The target is a DUF6193 family natural product biosynthesis protein from an unclassified Streptomyces.

Target sequence: MESIEEEAGSADESVAAKWADVLSCDPDLIDRAVPRTAYSHLSLRQFYPMVGHGVLFLRRSTRWPYARDVATAYPLFKGGYRVFRDSDRTELGEVDTVEEAYALIAAHLPDDCGRPSR

Starting nanobody, numbered sequentially along the chain: QVQLVESGGGSVQAGGSLRLSCAASGNTSSVEAYGWFRQAPGKEREGVAALDRKPGFAYYADSVKGRFTVSLDNAKNTVYLQMNSLKPEDTALYYCAAALNWDPLFPLMPEEYDYWGQGTQVTVSA

Modelled complex:
Amino acid sequence: MESIEEEAGSADESVAAKWADVLSCDPDLIDRAVPRTAYSHLSLRQFYPMVGHGVLFLRRSTRWPYARDVATAYPLFKGGYRVFRDSDRTELGEVDTVEEAYALIAAHLPDDCGRPSR
Amino acid sequence: QVQLVESGGGSVQAGGSLRLSCAASGNTSSVEAYGWFRQAPGKEREGVAALDRKPGFAYYADSVKGRFTVSLDNAKNTVYLQMNSLKPEDTALYYCAAALNWDPLFPLMPEEYDYWGQGTQVTVSA
Repeated sequence: MESIEEEAGSADESVAAKWADVLSCDPDLIDRAVPRTAYSHLSLRQFYPMVGHGVLFLRRSTRWPYARDVATAYPLFKGGYRVFRDSDRTELGEVDTVEEAYALIAAHLPDDCGRPSR
Repeated sequence: QVQLVESGGGSVQAGGSLRLSCAASGNTSSVEAYGWFRQAPGKEREGVAALDRKPGFAYYADSVKGRFTVSLDNAKNTVYLQMNSLKPEDTALYYCAAALNWDPLFPLMPEEYDYWGQGTQVTVSA
């Protein structure tokens, strides 16, 4: 008879673990001010953070295909950020600082954003 | 439907430069991203560079960062790949690709791209 181990994690625990990884990641992968600023917003901590190519993506999908309706702060070569929501191709603005970028993202979250309803 | 036609390939010596062009036609307003890929003999096709049409952010493979630049002329619907400081290892058939539904987390994955050009050959001699 095979042993069965219960899955100990939850969606909330998996998200928290991923934030810990992202907040301590190699600074060559992303400017650490970016995930730190995102994490300072309580409304953004619920999303799954994903780092790729110097960019932080916040995803709320728990299954494929991933929703892309939380906006992204794209760093500009000249400095500052272009804040863009990929799901509907909407530019929310260009801002000079990471703090302004995440304030703008937090102000434009989707209506059904947050914990799954049940 | 999107059609893609590459040009600008050729032979250069190591350290030289080339600029590839990709003329896009058809339903280009639906394109979310353009990519450049390459395939050397005996190797798998690999992503080289990609450009998110909006917000205009560019992505590069580690092997070409600092040497290659991808850009788009929206008025001409033409994507460029500027290749500087070319190495013999850059020898390959270069393809342009277009994506209608593209995830920027995987910008250089061929599976993200829907339309492909015929390719243009780049040969870099030592």

All structures and binding effects described here are computed, and none is measured.

Carrying Y59K and P104R, the binder is predicted to bind less well than the starting design, which remains the running best. The binder's Tyr59 (CDR2) originally rests against target His53, and its Pro104 (CDR3) against target Phe57. The variant cannot be placed reliably. Both edits bring flexible cations to an arginine-rich surface, a plausible but unseparated pair of liabilities.

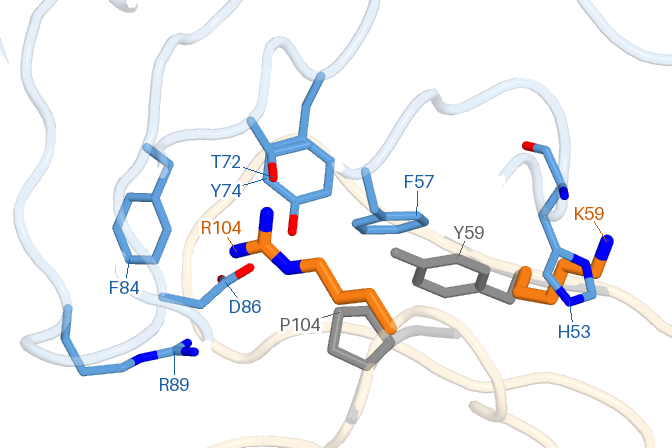
P104R and Y59K are overlaid on the earlier pose near target His53 and Phe57, with old side chains gray, new ones orange and target residues blue. Only one of the repeated predictions is pictured each time, with dashes for its possible hydrogen bonds; the description keeps to bonds found in a majority of the models.

The next step, G56D, likely leaves binding on par with the running best and is set aside. The binder's Gly56 in CDR2 has no lasting contact, and aspartate only grazes target Arg82. Binder Glu32 also gains a salt bridge to target Arg89, without evident benefit.

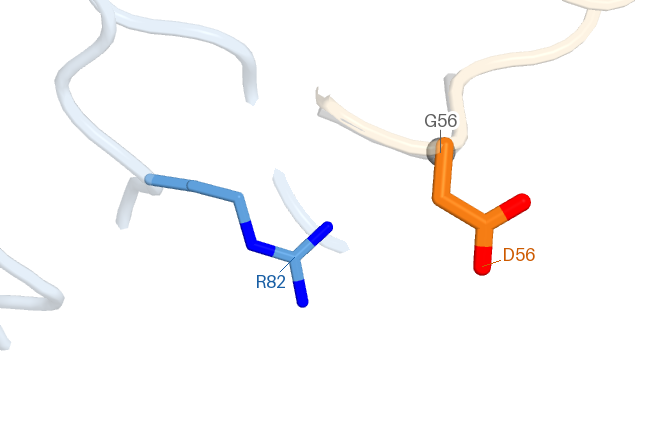
G56D is shown with target Arg82.

Together, F57L and D103W render the binder less potent in the prediction and are dropped. The binder's Phe57 (CDR2) lies against target Val55, Tyr74 and Pro75, while its Asp103 (CDR3) forms a salt bridge with target Arg59 and touches Arg68. No dependable binding mode emerges, and losing either the ring or the charge could be responsible.

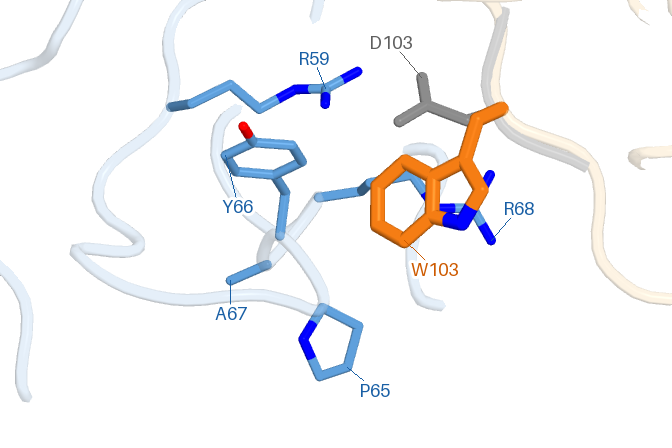
D103W is overlaid on the earlier pose near target Arg59, Tyr66 and Arg68.

Combining K54T with Y59R is a probable impairment, and neither is kept. The binder's Lys54 in CDR2 leans on target Phe84 and hydrogen-bonds to Arg89 through a backbone contact. Threonine shortens that side chain, while arginine replaces the ring facing target His53. The variant's position is too uncertain to tell which matters.

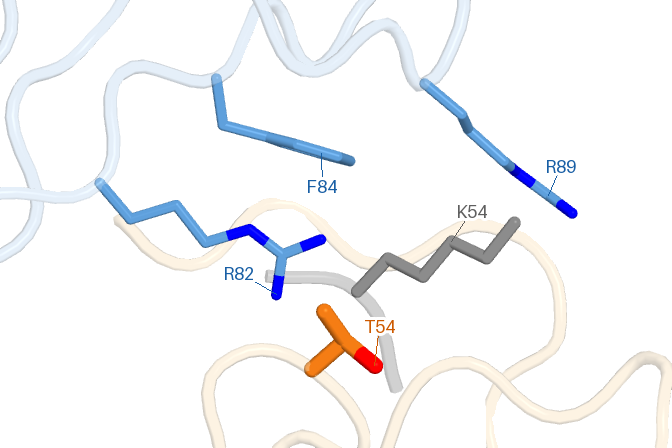
K54T is shown with target Arg82, Phe84 and Arg89.

Versus the running best, the K54L and P107G variant is probably an equally good binder, and it is not adopted. Leucine preserves the contact with target Phe84, suggesting that position 54 contributes mainly hydrocarbon surface. Glycine gives up the CDR3 proline's contact with target His53, but binder Leu108 takes it over. The binder's Asp52 loses both its salt bridge to target Arg89 and its proximity to the like-charged Asp86, changes that may offset each other.

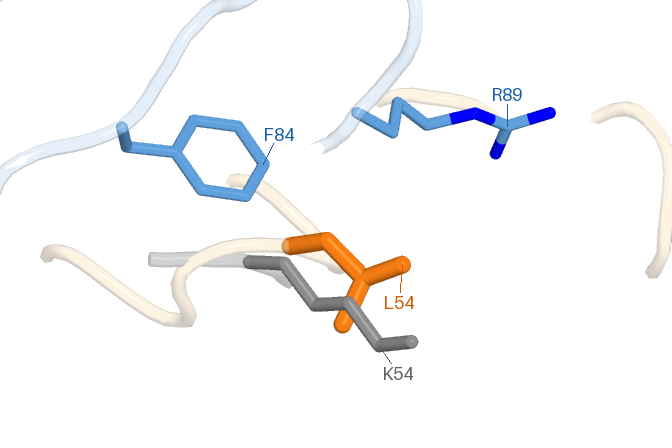
K54L is shown with target Phe84 and Arg89.

In the Y59D and L105M variant, predicted recognition of the target is poorer, so the running best stands. The binder's Leu105 in CDR3 nestles against target Met50, Phe57 and Arg59. Methionine is similarly hydrophobic but more flexible, and aspartate removes the ring beside target His53. The model settles on no clear arrangement, leaving both edits suspect.

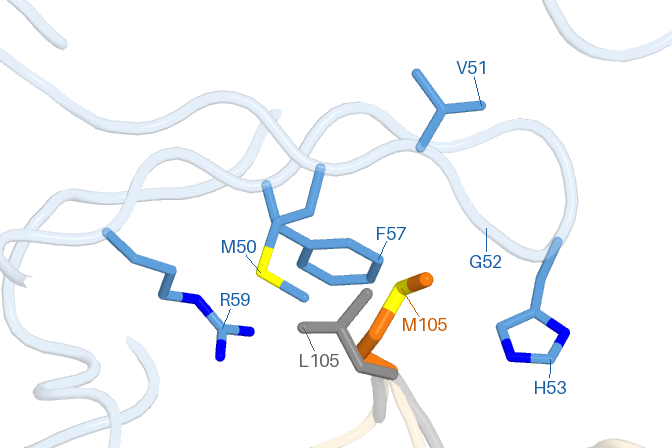
L105M is shown with target Met50, Phe57 and Arg59.

Carrying F57S and D103A, the binder is expected to be impaired, and both edits are discarded. Serine cannot cover target Val55, Tyr74 and Pro75 as phenylalanine does, and alanine cannot pair with Arg59. As with the earlier edits at these positions, the docking becomes unreliable.

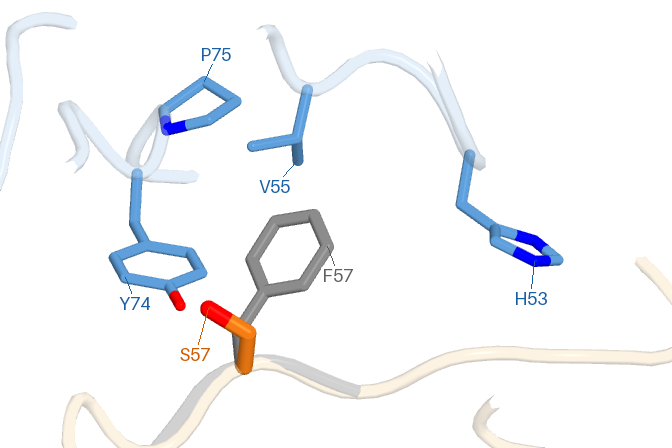
F57S is overlaid on the earlier pose near target Val55, Tyr74 and Pro75.

With P104Y alone, the binder is likely looser than the running best, so proline stays. Its contact with target Phe57 gives way to an unresolved interface. Proline is compact and restrains the backbone, and either property may be needed here, which would also fit the earlier result with arginine.

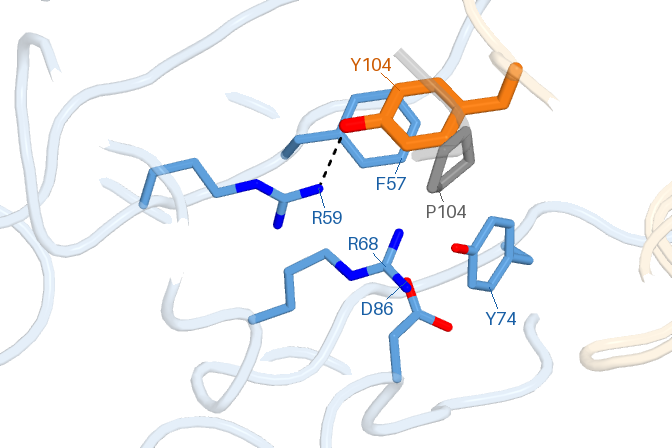
P104Y is shown with target Phe57, Arg59 and Tyr74, among others.

A58L renders the binder neither more nor less potent in the prediction and is not retained. Neither alanine nor leucine at this CDR2 position engages the target consistently, so the extra hydrophobic surface apparently goes unused.

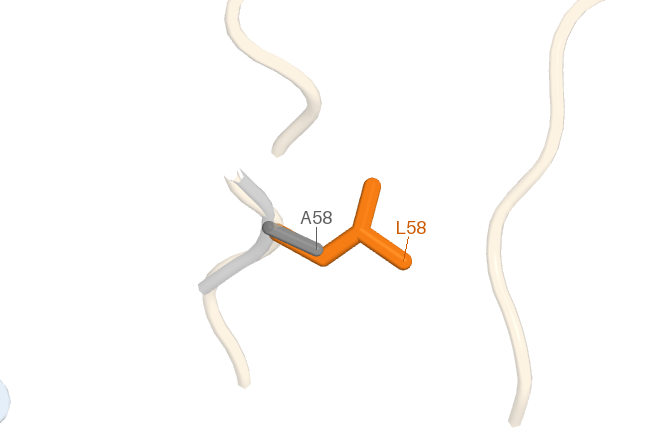
A58L is shown with no target residue near enough to draw.

The pairing of P55G and D103T is a probable impairment and goes no further. The binder's Pro55 in CDR2 sits against target Tyr74, Arg82 and Phe84, with a backbone hydrogen bond to Arg82. Glycine removes that ring and frees the loop, while threonine removes the charge facing target Arg59. Either could explain why the variant finds no well-defined position.

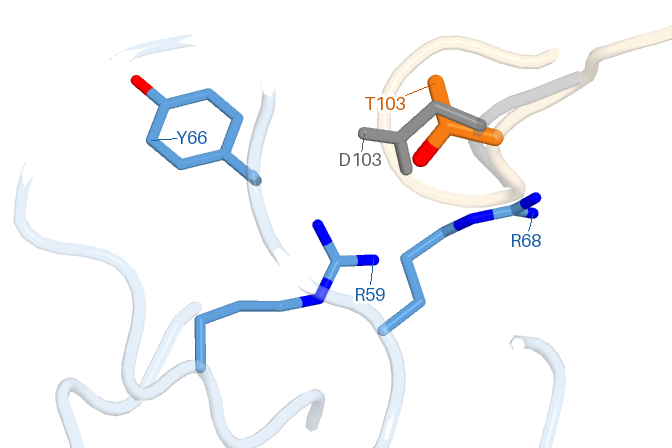
D103T is overlaid on the earlier pose near target Arg59, Tyr66 and Arg68.

Versus the running best, the W102F variant is probably a much stronger binder, and it becomes the new running best. Tryptophan and phenylalanine at this CDR3 position make the same backbone hydrogen bond with target Arg68, so the contacts do not explain the gain. The smaller ring may suit the loop's conformation better.

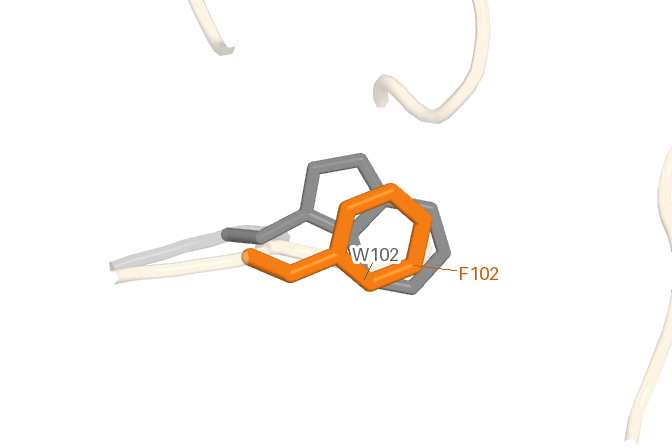
W102F is shown with no target residue near enough to draw.

In the F102Q variant, computed recognition is poorer than in the running best, and phenylalanine is kept. The backbone bond to target Arg68 survives. In CDR2, however, binder Asp52 and Lys54 disengage from target Arg89, although Pro55 gains contact with Arg82. These distant shifts suggest that position 102 acts indirectly, with a modest aromatic ring serving better than a bulky or polar side chain.

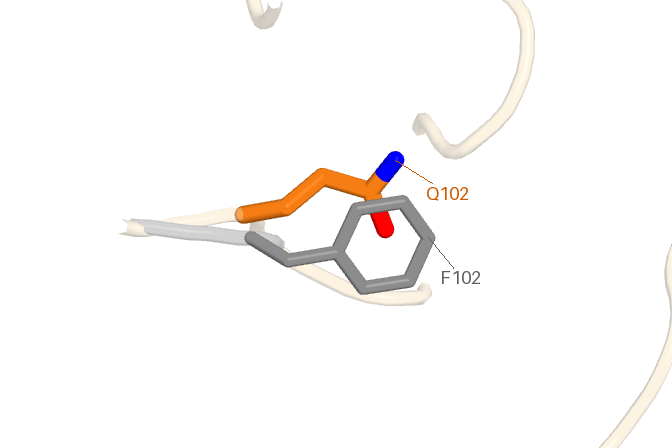
F102Q is shown with no target residue near enough to draw.

Carrying F57M, the binder is predicted to bind more weakly, and the edit is rejected. Methionine still reaches target Tyr74 but loses Val55 and Pro75. Hydrophobicity alone therefore seems insufficient, and the breadth of the phenyl ring probably lets it span this patch.

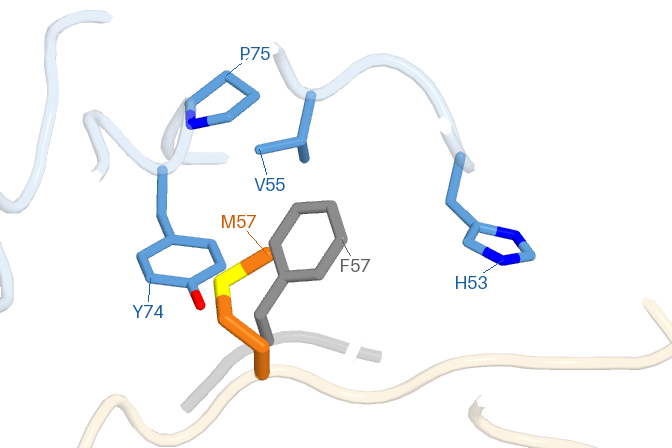
F57M is shown with target His53, Val55, Tyr74 and Pro75.

With G56D and D103E, the binder is likely tighter than the running best, and both edits are carried forward. Binder Asp56 only brushes target Arg82, as glycine now does. Glu103 preserves the salt bridge to target Arg59 and adds contact with Trp64, which binder Phe106 also now meets. Because G56D alone was neutral on the earlier background, the longer acid is the likelier contributor, though it is not tested alone.

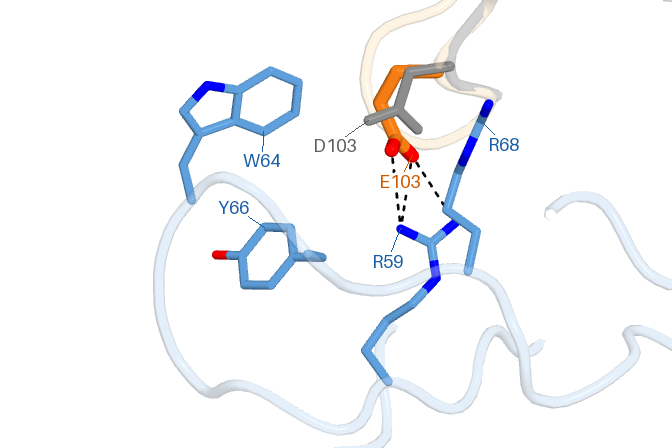
D103E is shown with target Arg59, Trp64, Tyr66 and Arg68.

E103F renders the binder far less potent in the prediction, so glutamate remains. Phenylalanine could in principle lie against target Trp64, but it cannot form the salt bridge with Arg59, and no credible complex results. This single edit supports the inference that position 103 needs an acid, consistent with the paired edits to tryptophan, alanine and threonine.

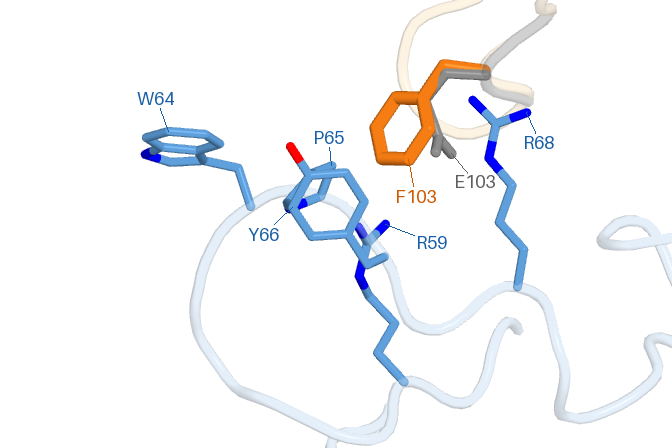
E103F is shown with target Arg59, Trp64 and Arg68, among others.

Introducing E32D and N101D is a probable improvement, and the pair joins the running best. In CDR1, binder Asp32 retains glutamate's close contact, backbone hydrogen bond and salt bridge with target Arg89. In CDR3, Asn101 has no steady partner by this stage, whereas Asp101 forms a salt bridge with target Arg68. That new charge pair is a plausible explanation, although the edits are not separated.

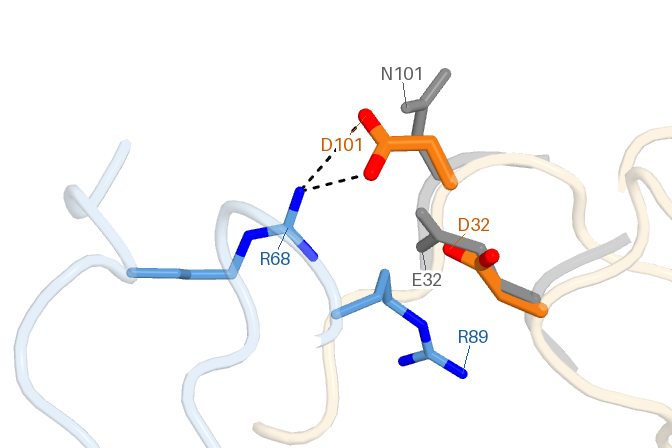
E32D and N101D are shown with target Arg68 and Arg89.

Versus the running best, the K54D and E103W variant is probably a much weaker binder and is discarded. Aspartate replaces the long chain lying against target Phe84 and Arg89 with a short, charged one. Tryptophan removes the acid paired with target Arg59. The interface can no longer be modelled reliably, but since losing that acid may suffice, the result says little about position 54.

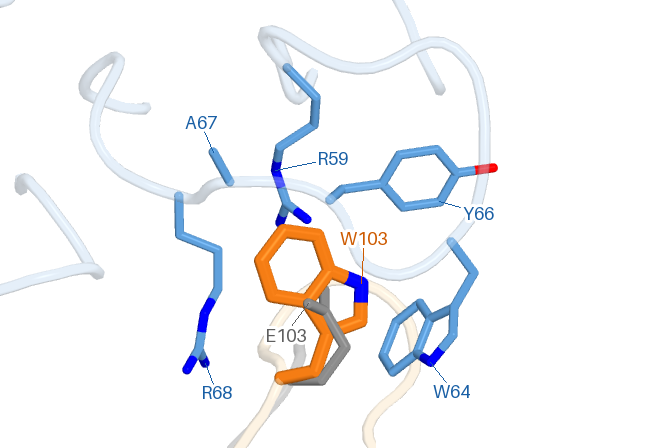
E103W is overlaid on the earlier pose near target Arg59, Trp64 and Arg68.

In the D32W and D52L variant, predicted recognition is far poorer, and the running best is unchanged. The binder's Asp32 and Asp52 both form salt bridges with target Arg89. Leucine would relieve the repulsion between Asp52 and target Asp86, but together the edits strip Arg89 of its acidic partners, which may be why no convincing placement is found.

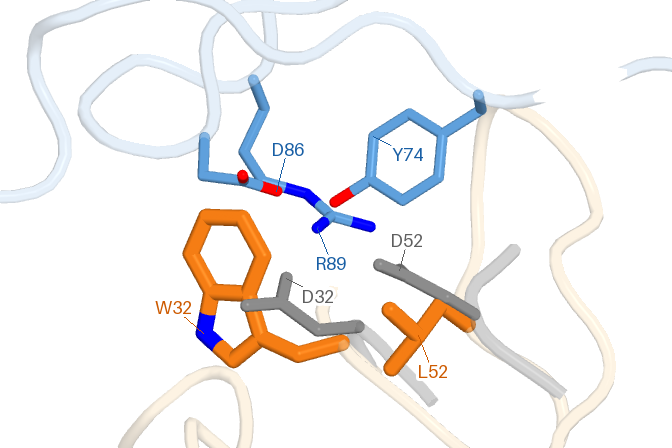
D32W and D52L are overlaid on the earlier pose near target Tyr74, Asp86 and Arg89.

The best design overall carries E32D, G56D, N101D, W102F and D103E. It has a confidently modelled interface and is predicted to bind far better than the starting nanobody.

Final sequence: QVQLVESGGGSVQAGGSLRLSCAASGNTSSVDAYGWFRQAPGKEREGVAALDRKPDFAYYADSVKGRFTVSLDNAKNTVYLQMNSLKPEDTALYYCAAALDFEPLFPLMPEEYDYWGQGTQVTVSA

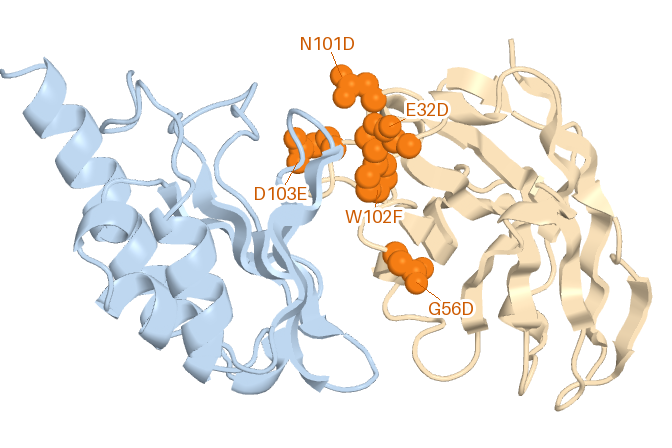
The final complex is shown with the target pale blue, the binder pale orange and side chains that differ from the start as orange spheres.

Against this target, the predictions favor acids directed at its arginines: binder Glu103 at Arg59, Asp101 at Arg68, and Asp32 and Asp52 at Arg89. Position 103 has the clearest support, with glutamate also reaching target Trp64. The largest computed gain comes from phenylalanine at binder position 102, apparently an indirect effect.

The predictions also favor well-fitted rings and nonpolar side chains. Binder Phe57 spans target Val55, Tyr74 and Pro75, and binder Pro104 meets target Phe57, and single replacements of each are unfavorable. The binder's Pro55, Tyr59 and Leu105 seem worth preserving, though they are changed only in pairs. Its positions 54, 56, 58 and 107 accept certain replacements with little predicted effect. The changes to avoid are removing the acid at 103, leaving target Arg89 without an acidic partner, giving up the ring at binder position 57, and placing a bulky side chain at 104.